Interviewer: What surface does this antibody Fv cover on its target, the antibiotic biosynthesis monooxygenase from Thermincola?

Designer: A mostly helical one, where charged side chains mingle with hydrophobic ones. Every structure and binding effect here is computed, and none is measured.

Interviewer: The target sequence is: MIISIGRLVFKPGMEAKGLETVFENSALGAEQKGCLEATVLQNLDNPAEVLLISKWQDQVSYSNAITNLKRDPKARRLFLKVLPQLEKQPTYASYKILPT

The starting antibody is: VH: DVQLQESGPSLVKPSQTLSLTCSVTGDFKHTWPWSWIRKFPGNRLEYMGYVGAVGLAEYNPSLKSRISITRDTSKNQYYLDLNSVTTEDTATYYCANSSLTYWGQGTLVTVSA VL: DIVLTQSPATLSVTPGNSVSLSCRASQSISNFLHWYQQKSHESPRLLIKYASTLESGIPSRFSGSGSGTDFTLSINSVETEDFGMYFCQQGLDDIHTFGGGTKLEIK

Backbone model:
């Protein structure tokens, strides 16, 4: 299983508009084959900071989803829409779940 | 899979407010922005507007300030209010997801004295 | 506002023949053009997204082409189940618009 985490920090006053864009982007990710979960988290101490978390069945489904979304016109438009709402460039990382 | 179902009155008098509910069930994508669309008797489709996950809405300018689209996330319900209706608002009303891939079955609303 | 003009308004065809439906936008919408089918007493069904991408579960006899302002929906070897209304829809603006529709009917 793969966990993807995007971190976004909105400009002051842009939080509501930014969240609307982020929720729409999360829905596109959730439509991808192999997406098990898509969640938006807001930092309790800093409401301008949100995390885009998605859970994927395996590496193949995750890689396919990334390729599809990079080519998806709606996903590209949403990314361009969110950029002016951000205080700084977003960061993304992917994680493998380690067995315990 | 997501299922959408419209509910509300089938007959509304002129000058009243048309109020409809969209209930969303099935596979948990409850954070998707939700849209209202209507089809007039002449087969013309009109996109009315949408409401997002945090409650911000955008409306078709043709509906001016007559329209309100709201959300109750605890019930997975989305609402359409159209004020000051006339016979020209007679249409089949649909709710749909933001990509317009899932549609309700539609509900015919007739505006008649 | 982006106006979509569909032609012809009605298209009569014998099953087994192929047809093309036109949608023209009043300004460039790139590939943000989608095609829907609506049969009597049914909700609209998405056929083609982003001008040319076939929606999952739609028969391969449907195809879409075009970009900018001129778009075409093609149906190769029309089947009796294909008769009904066809709409184009622009998704460039957050407030979408629809074409006036083309009625596909049996000749």
């Amino acid at each position: 299983m793969i966990i993807s985490i995007g971190r976004l920090v909105f400009k002051p006053g842009m939080e509501a508009k930014g969240l609307e864009t982020v929720f729409e982007n999360s829905a596109l990710g959730a439509e991808q084959k192999g997406c098990l979960e898509a969640t938006v988290l807001q930092n309790l101490d800093n409401p301008a900071e949100v995390l885009l978390i998605s859970k994927w069945q395996d590496q193949v489904s995750y890689s396919n989803a990334i390729t599809n979304l990079k080519r998806d016109p709606k996903a590209r438009r949403l990314f361009l829409k969110v950029l002016p709402q951000l205080e700084k460039q977003p960061t993304y990382a992917s994680y493998k779940i380690l067995p315990t | 899979d997501v299922q959408l179902q419209e509910s509300g009155p089938s007959l509304v008098k002129p000058s009243q407010t048309l109020s409809l509910t969209c209930s969303v069930t099935g596979d948990f994508k409850h954070t998707w922005p939700w849209s209202w669309i209507r089809k007039f008797p002449g087969n013309r489709l009109e996109y009315m507007g949408y409401v997002g996950a945090v409650g911000l809405a955008e409306y078709n300018p043709s509906l001016k300030s007559r329209i309100s689209i709201t959300r109750d996330t605890s019930k997975n319900q989305y609402y359409l209010d159209l004020n000051s209706v006339t016979t020209e608002d007679t249409a089949t009303y649909y709710c749909a997801n933001s990509s317009l891939t899932y549609w309700g079955q539609g509900t015919l609303v007739t505006v008649s004295a | 506002d982006i106006v979509l003009t569909q032609s012809p308004a009605t298209l009569s065809v014998t099953p087994g023949n192929s047809v093309s439906l036109s949608c023209r936008a009043s300004q460039s919408i790139s590939n943000f053009l989608h095609w829907y089918q609506q049969k009597s007493h049914e909700s609209p069904r998405l056929l083609i997204k982003y001008a040319s991408t076939l929606e999952s579960g739609i028969p391969s006899r449907f195809s879409g082409s075009g970009s900018g302002t001129d778009f075409t929906l093609s149906i190769n070897s029309v089947e009796t189940e294909d008769f009904g209304m066809y709409f184009c829809q622009q998704g460039l603006d957050d407030i979408h618009t629809f074409g006036g529709g083309t009625k596909l009917e049996i000749k």

Where does each chain sit?

Designer: Numbering runs sequentially along each chain, with H: for heavy, L: for light and no prefix for the target. The heavy chain covers A16, K17, L19, E20, F23 and E24, mostly through CDR-H2. The light chain meets P73, R77 and K81.

Interviewer: The first step is L:D94E, in CDR-L3. What does the aspartate do?

Designer: It forms salt bridges with R77 and K81. Predicted affinity falls with glutamate, and the model finds no reliable pose. The charge is unchanged, so the extra length may be responsible. The parent sequence, our best so far, stays.

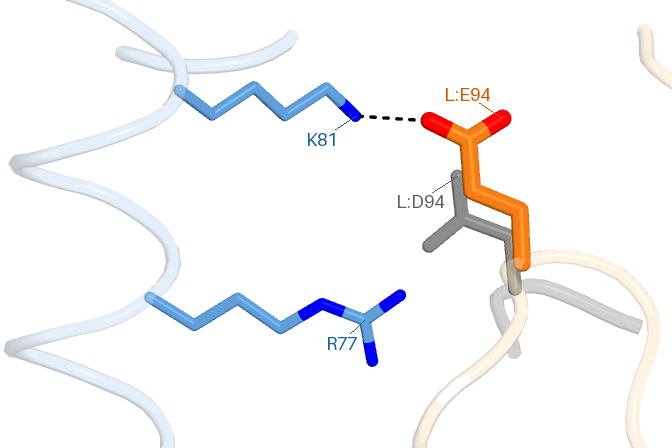
L:D94E beside R77 and K81, with the old side chain gray, the new one orange and target residues blue. These views use one predicted model apiece and draw its polar contacts as dashes; the discussion ignores those that don't recur across predictions.

Interviewer: What about L:F32Y, in CDR-L1?

Designer: Phenylalanine rests against P73 and R77. The edit is predicted to strengthen binding and is kept. The pose shifts: tyrosine lies against L28, D72 and K74 and hydrogen-bonds to D72, probably through its added hydroxyl. H:Y50 gains a hydrogen bond to E24, the L:G91 backbone gains one to K74, and L:S30 meets P73, while H:P33 leaves E24. The benefit may be spread across these changes.

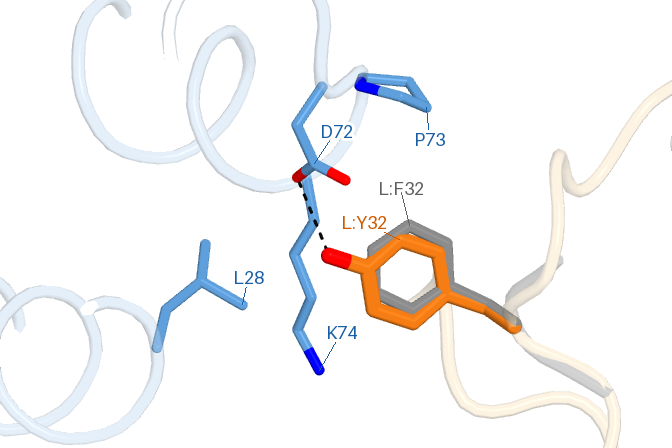
L:F32Y with L28, D72, P73 and K74, the old binder laid onto the new pose.

Interviewer: And L:Y32N, replacing that tyrosine?

Designer: The contacts with L28, D72 and K74 are at stake. Predicted affinity falls sharply, with no dependable pose. Asparagine can hydrogen-bond, but presumably lacks the ring's reach and packing surface.

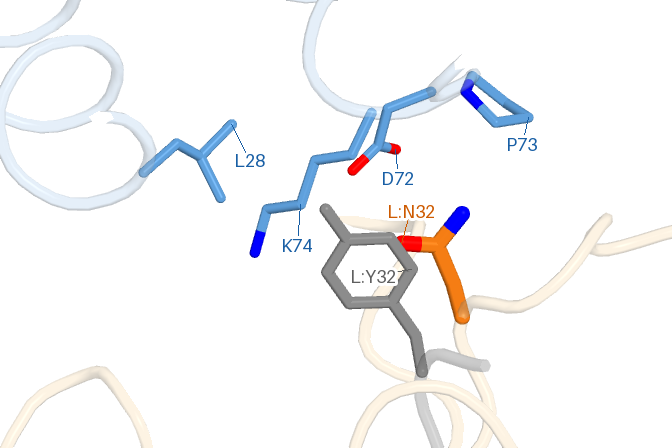
L:Y32N near L28, D72, P73 and K74.

Interviewer: How does L:Y32I/L:D93N fare?

Designer: It replaces the same tyrosine and a CDR-L3 aspartate that pairs with R77. The variant is far less likely to bind, by the model, and its placement is uncertain. Losing the ring or the charge could each matter, and this step cannot separate them.

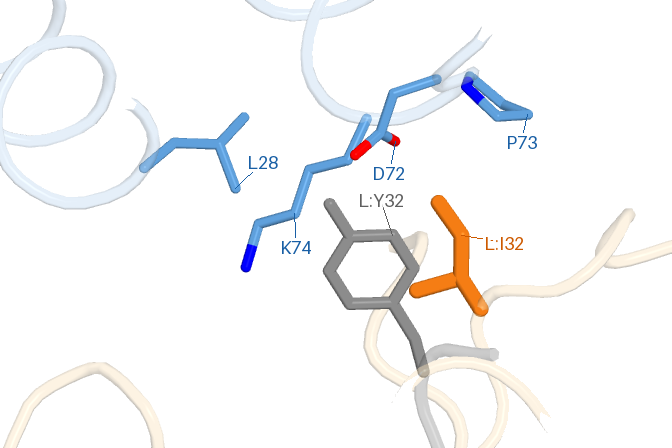
L:Y32I near L28, D72, P73 and K74.

Interviewer: What happens with L:L92I, in CDR-L3?

Designer: Leucine nestles against P73, K74 and R77. Its isomer is predicted to destabilize the complex severely, leaving no trustworthy pose. Isoleucine branches closer to the backbone, so I suspect shape matters beyond hydrophobicity.

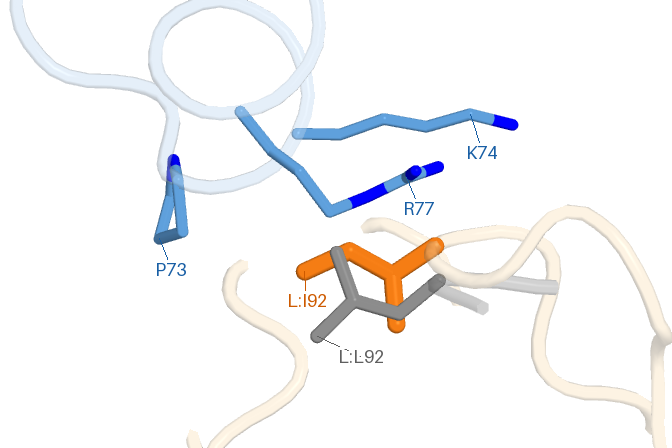
L:L92I with P73, K74 and R77.

Interviewer: Then H:L56F/L:Y32R?

Designer: The CDR-H2 leucine touches A16, K17 and E20, with a backbone hydrogen bond to E20, while the tyrosine holds L28, D72 and K74. Together the edits are predicted to weaken binding greatly, and no clear pose emerges. Phenylalanine might crowd the helix, or arginine might repel K74, but neither is isolated.

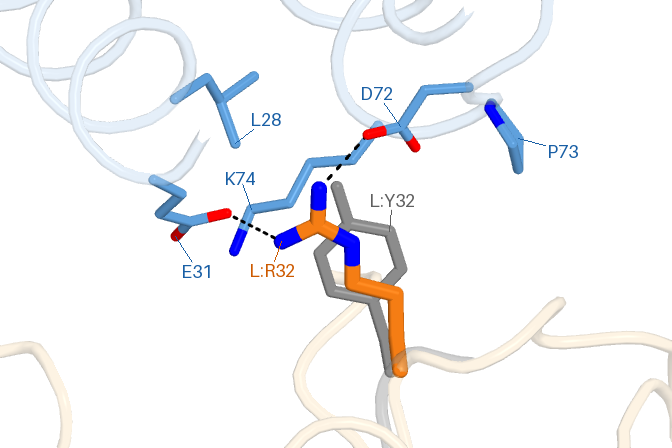
L:Y32R among L28, E31, D72, P73 and K74.

Interviewer: What does H:G52Y do in CDR-H2?

Designer: Glycine only grazes E20. With tyrosine, predicted affinity falls steeply and the model cannot place the antibody with confidence. There may be no room for a ring beside the residues that grip E20.

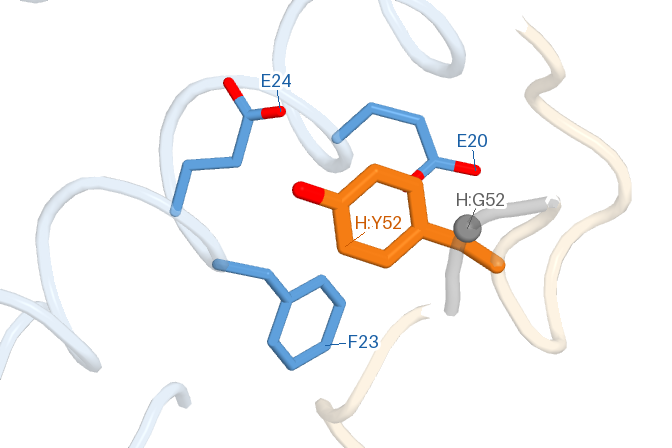
H:G52Y with E20, F23 and E24, the variant laid onto the earlier pose.

Interviewer: And L:G91S, in CDR-L3?

Designer: This glycine hydrogen-bonds to K74 through its backbone. Serine is predicted to stabilize the complex and joins the parent sequence. The same bond remains, so the contacts do not explain the gain. Perhaps the loop becomes less flexible.

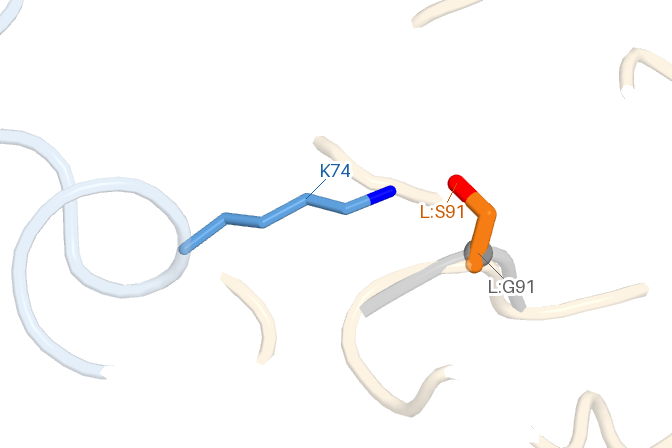
L:G91S beside K74.

Interviewer: Back in CDR-H2, what about H:A53W?

Designer: Alanine touches F23, and its backbone bonds to E20. Predicted affinity rises, so tryptophan is carried forward. It keeps both contacts and adds packing against E24, although H:Y50 loses its hydrogen bond there. The broad ring probably covers more of the helix.

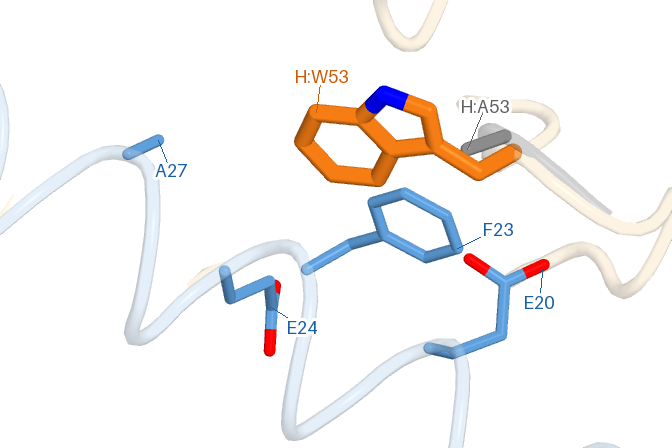
H:A53W with E20, F23, E24 and A27.

Interviewer: Next door, H:G52H?

Designer: That is again the glycine brushing E20. By the model, the variant is much less likely to bind, and it has no reliable pose. As with tyrosine, I infer a shortage of space or a backbone shape that needs glycine.

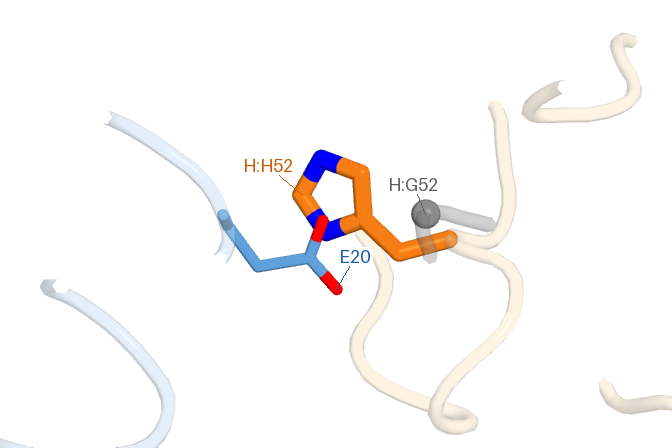
H:G52H beside E20, the variant laid onto the earlier pose.

Interviewer: How about H:G52N/L:D94F?

Designer: Along with that glycine, it replaces an aspartate that now pairs with K81 but sits near the like-charged E24. The combination is predicted to destabilize the complex badly, and the pose is unresolved. Removing possible repulsion also removes the salt bridge partner, though the glycine edit alone might account for the result.

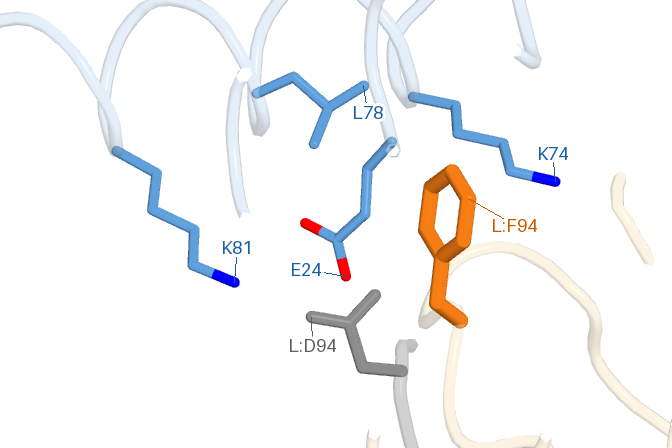
L:D94F among E24, K74, L78 and K81.

Interviewer: And H:G55P, further along CDR-H2?

Designer: This glycine makes a backbone hydrogen bond to E20. Predicted affinity falls a long way, with no credible pose. Proline has no amide hydrogen to donate and restricts the backbone, either of which could disrupt that grip.

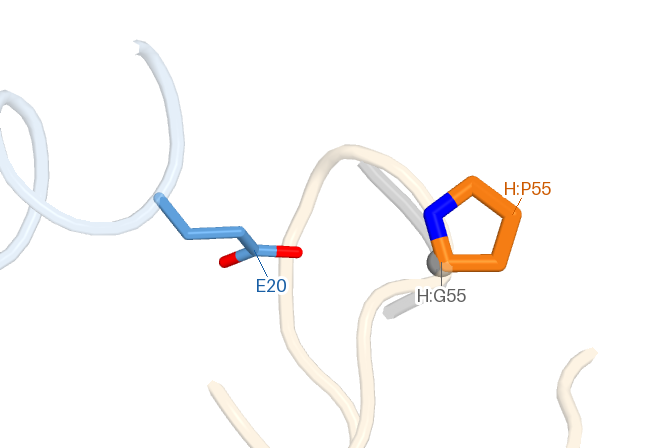
H:G55P beside E20, the variant laid onto the earlier pose.

Interviewer: What comes of H:T31N/H:W32K, in CDR-H1?

Designer: Neither original residue touches the target consistently. The pair makes the antibody more likely to bind, by the model, and both edits are kept. Asparagine just brushes F23, and lysine makes no lasting contact. That explains little, and neither edit can take the credit alone.

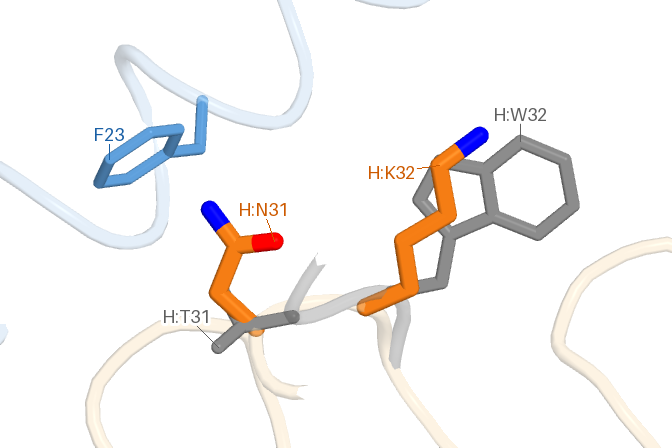
H:T31N/H:W32K with F23.

Interviewer: What about L:L92P?

Designer: The leucine still lies against P73, K74 and R77. Proline is predicted to weaken binding dramatically. It only skims R77, and L:S91 loses its backbone bond to K74, although L:Y32 picks up P73. Together with isoleucine, this suggests a need for leucine's particular shape.

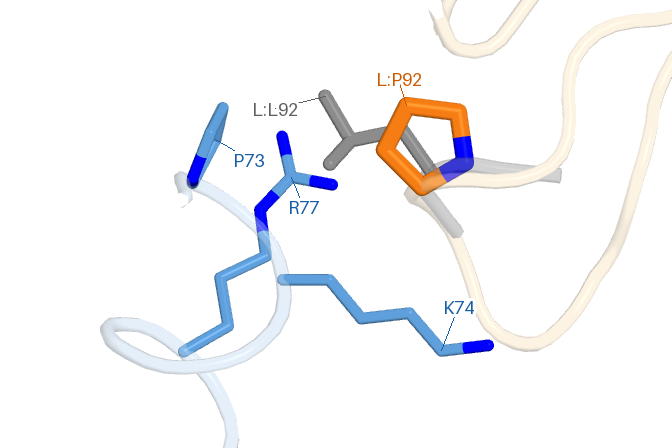
L:L92P with P73, K74 and R77.

Interviewer: And H:W53K?

Designer: Tryptophan covers F23 and E24, with its backbone bonded to E20. Predicted affinity falls. Lysine keeps the E20 and F23 contacts, and H:Y50 regains its bond to E24, but lysine itself neither packs against that glutamate nor forms a salt bridge. Broad coverage seems more useful here than opposite charge.

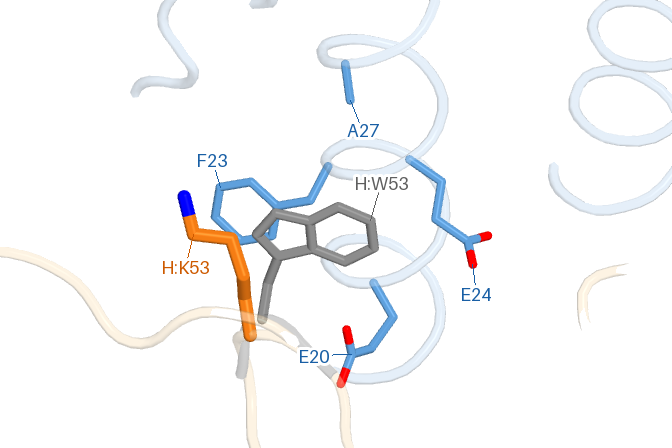
H:W53K with E20, F23, E24 and A27.

Interviewer: What does H:G55R do?

Designer: It replaces the glycine whose backbone bonds to E20, and is predicted to weaken binding. The bond disappears, and arginine makes only glancing contact with E20. Since proline also falls short, the loop probably relies on a conformation that glycine adopts easily.

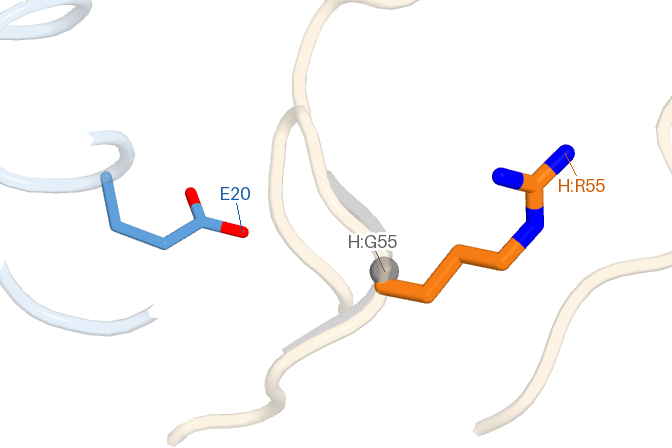
H:G55R beside E20.

Interviewer: Which design comes out best overall?

Designer: The one carrying H:T31N/H:W32K/H:A53W/L:F32Y/L:G91S. Its predicted binding is far stronger than the start's, and its modelled interface is confident.

Its sequence is: VH: DVQLQESGPSLVKPSQTLSLTCSVTGDFKHNKPWSWIRKFPGNRLEYMGYVGWVGLAEYNPSLKSRISITRDTSKNQYYLDLNSVTTEDTATYYCANSSLTYWGQGTLVTVSA VL: DIVLTQSPATLSVTPGNSVSLSCRASQSISNYLHWYQQKSHESPRLLIKYASTLESGIPSRFSGSGSGTDFTLSINSVETEDFGMYFCQQSLDDIHTFGGGTKLEIK

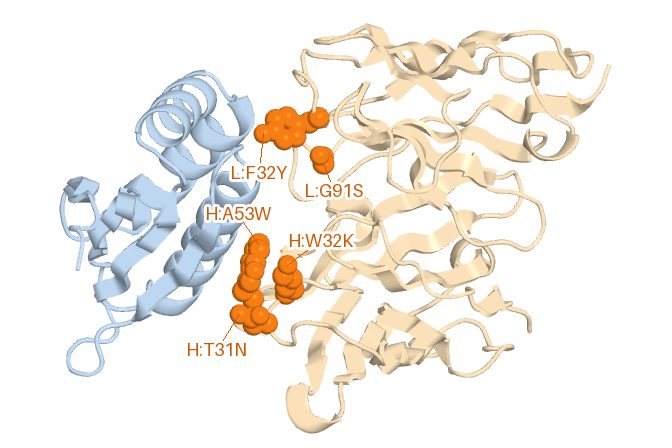
The final complex, with the target pale blue, the binder pale orange and side chains that differ from the start as orange spheres.

Interviewer: So what does this target want from a binder?

Designer: The predictions favor backbone hydrogen bonds to E20 from H:W53 through H:L56, with glycine at H:52 and H:55. They favor a broad aromatic at H:53 over F23 and E24, while H:V54 and H:L56 supply hydrophobic packing along the same helix.

In the light chain, they favor tyrosine at L:32 to reach D72, serine at L:91 with its backbone bonded to K74, and leucine at L:92 against P73, K74 and R77. Aspartates at L:93 and L:94 pair with R77 and K81, though L:93 is never edited alone, and L:Y50 bonds to E31. H:N31 and H:K32 are favored as a pair, for unclear reasons.

They argue against adding bulk at the two CDR-H2 glycines, putting proline at H:55 or L:92, and giving up the L:32 ring. Even conservative swaps at L:92 and L:94 lower predicted affinity, and a positive charge near a glutamate is no substitute for fit.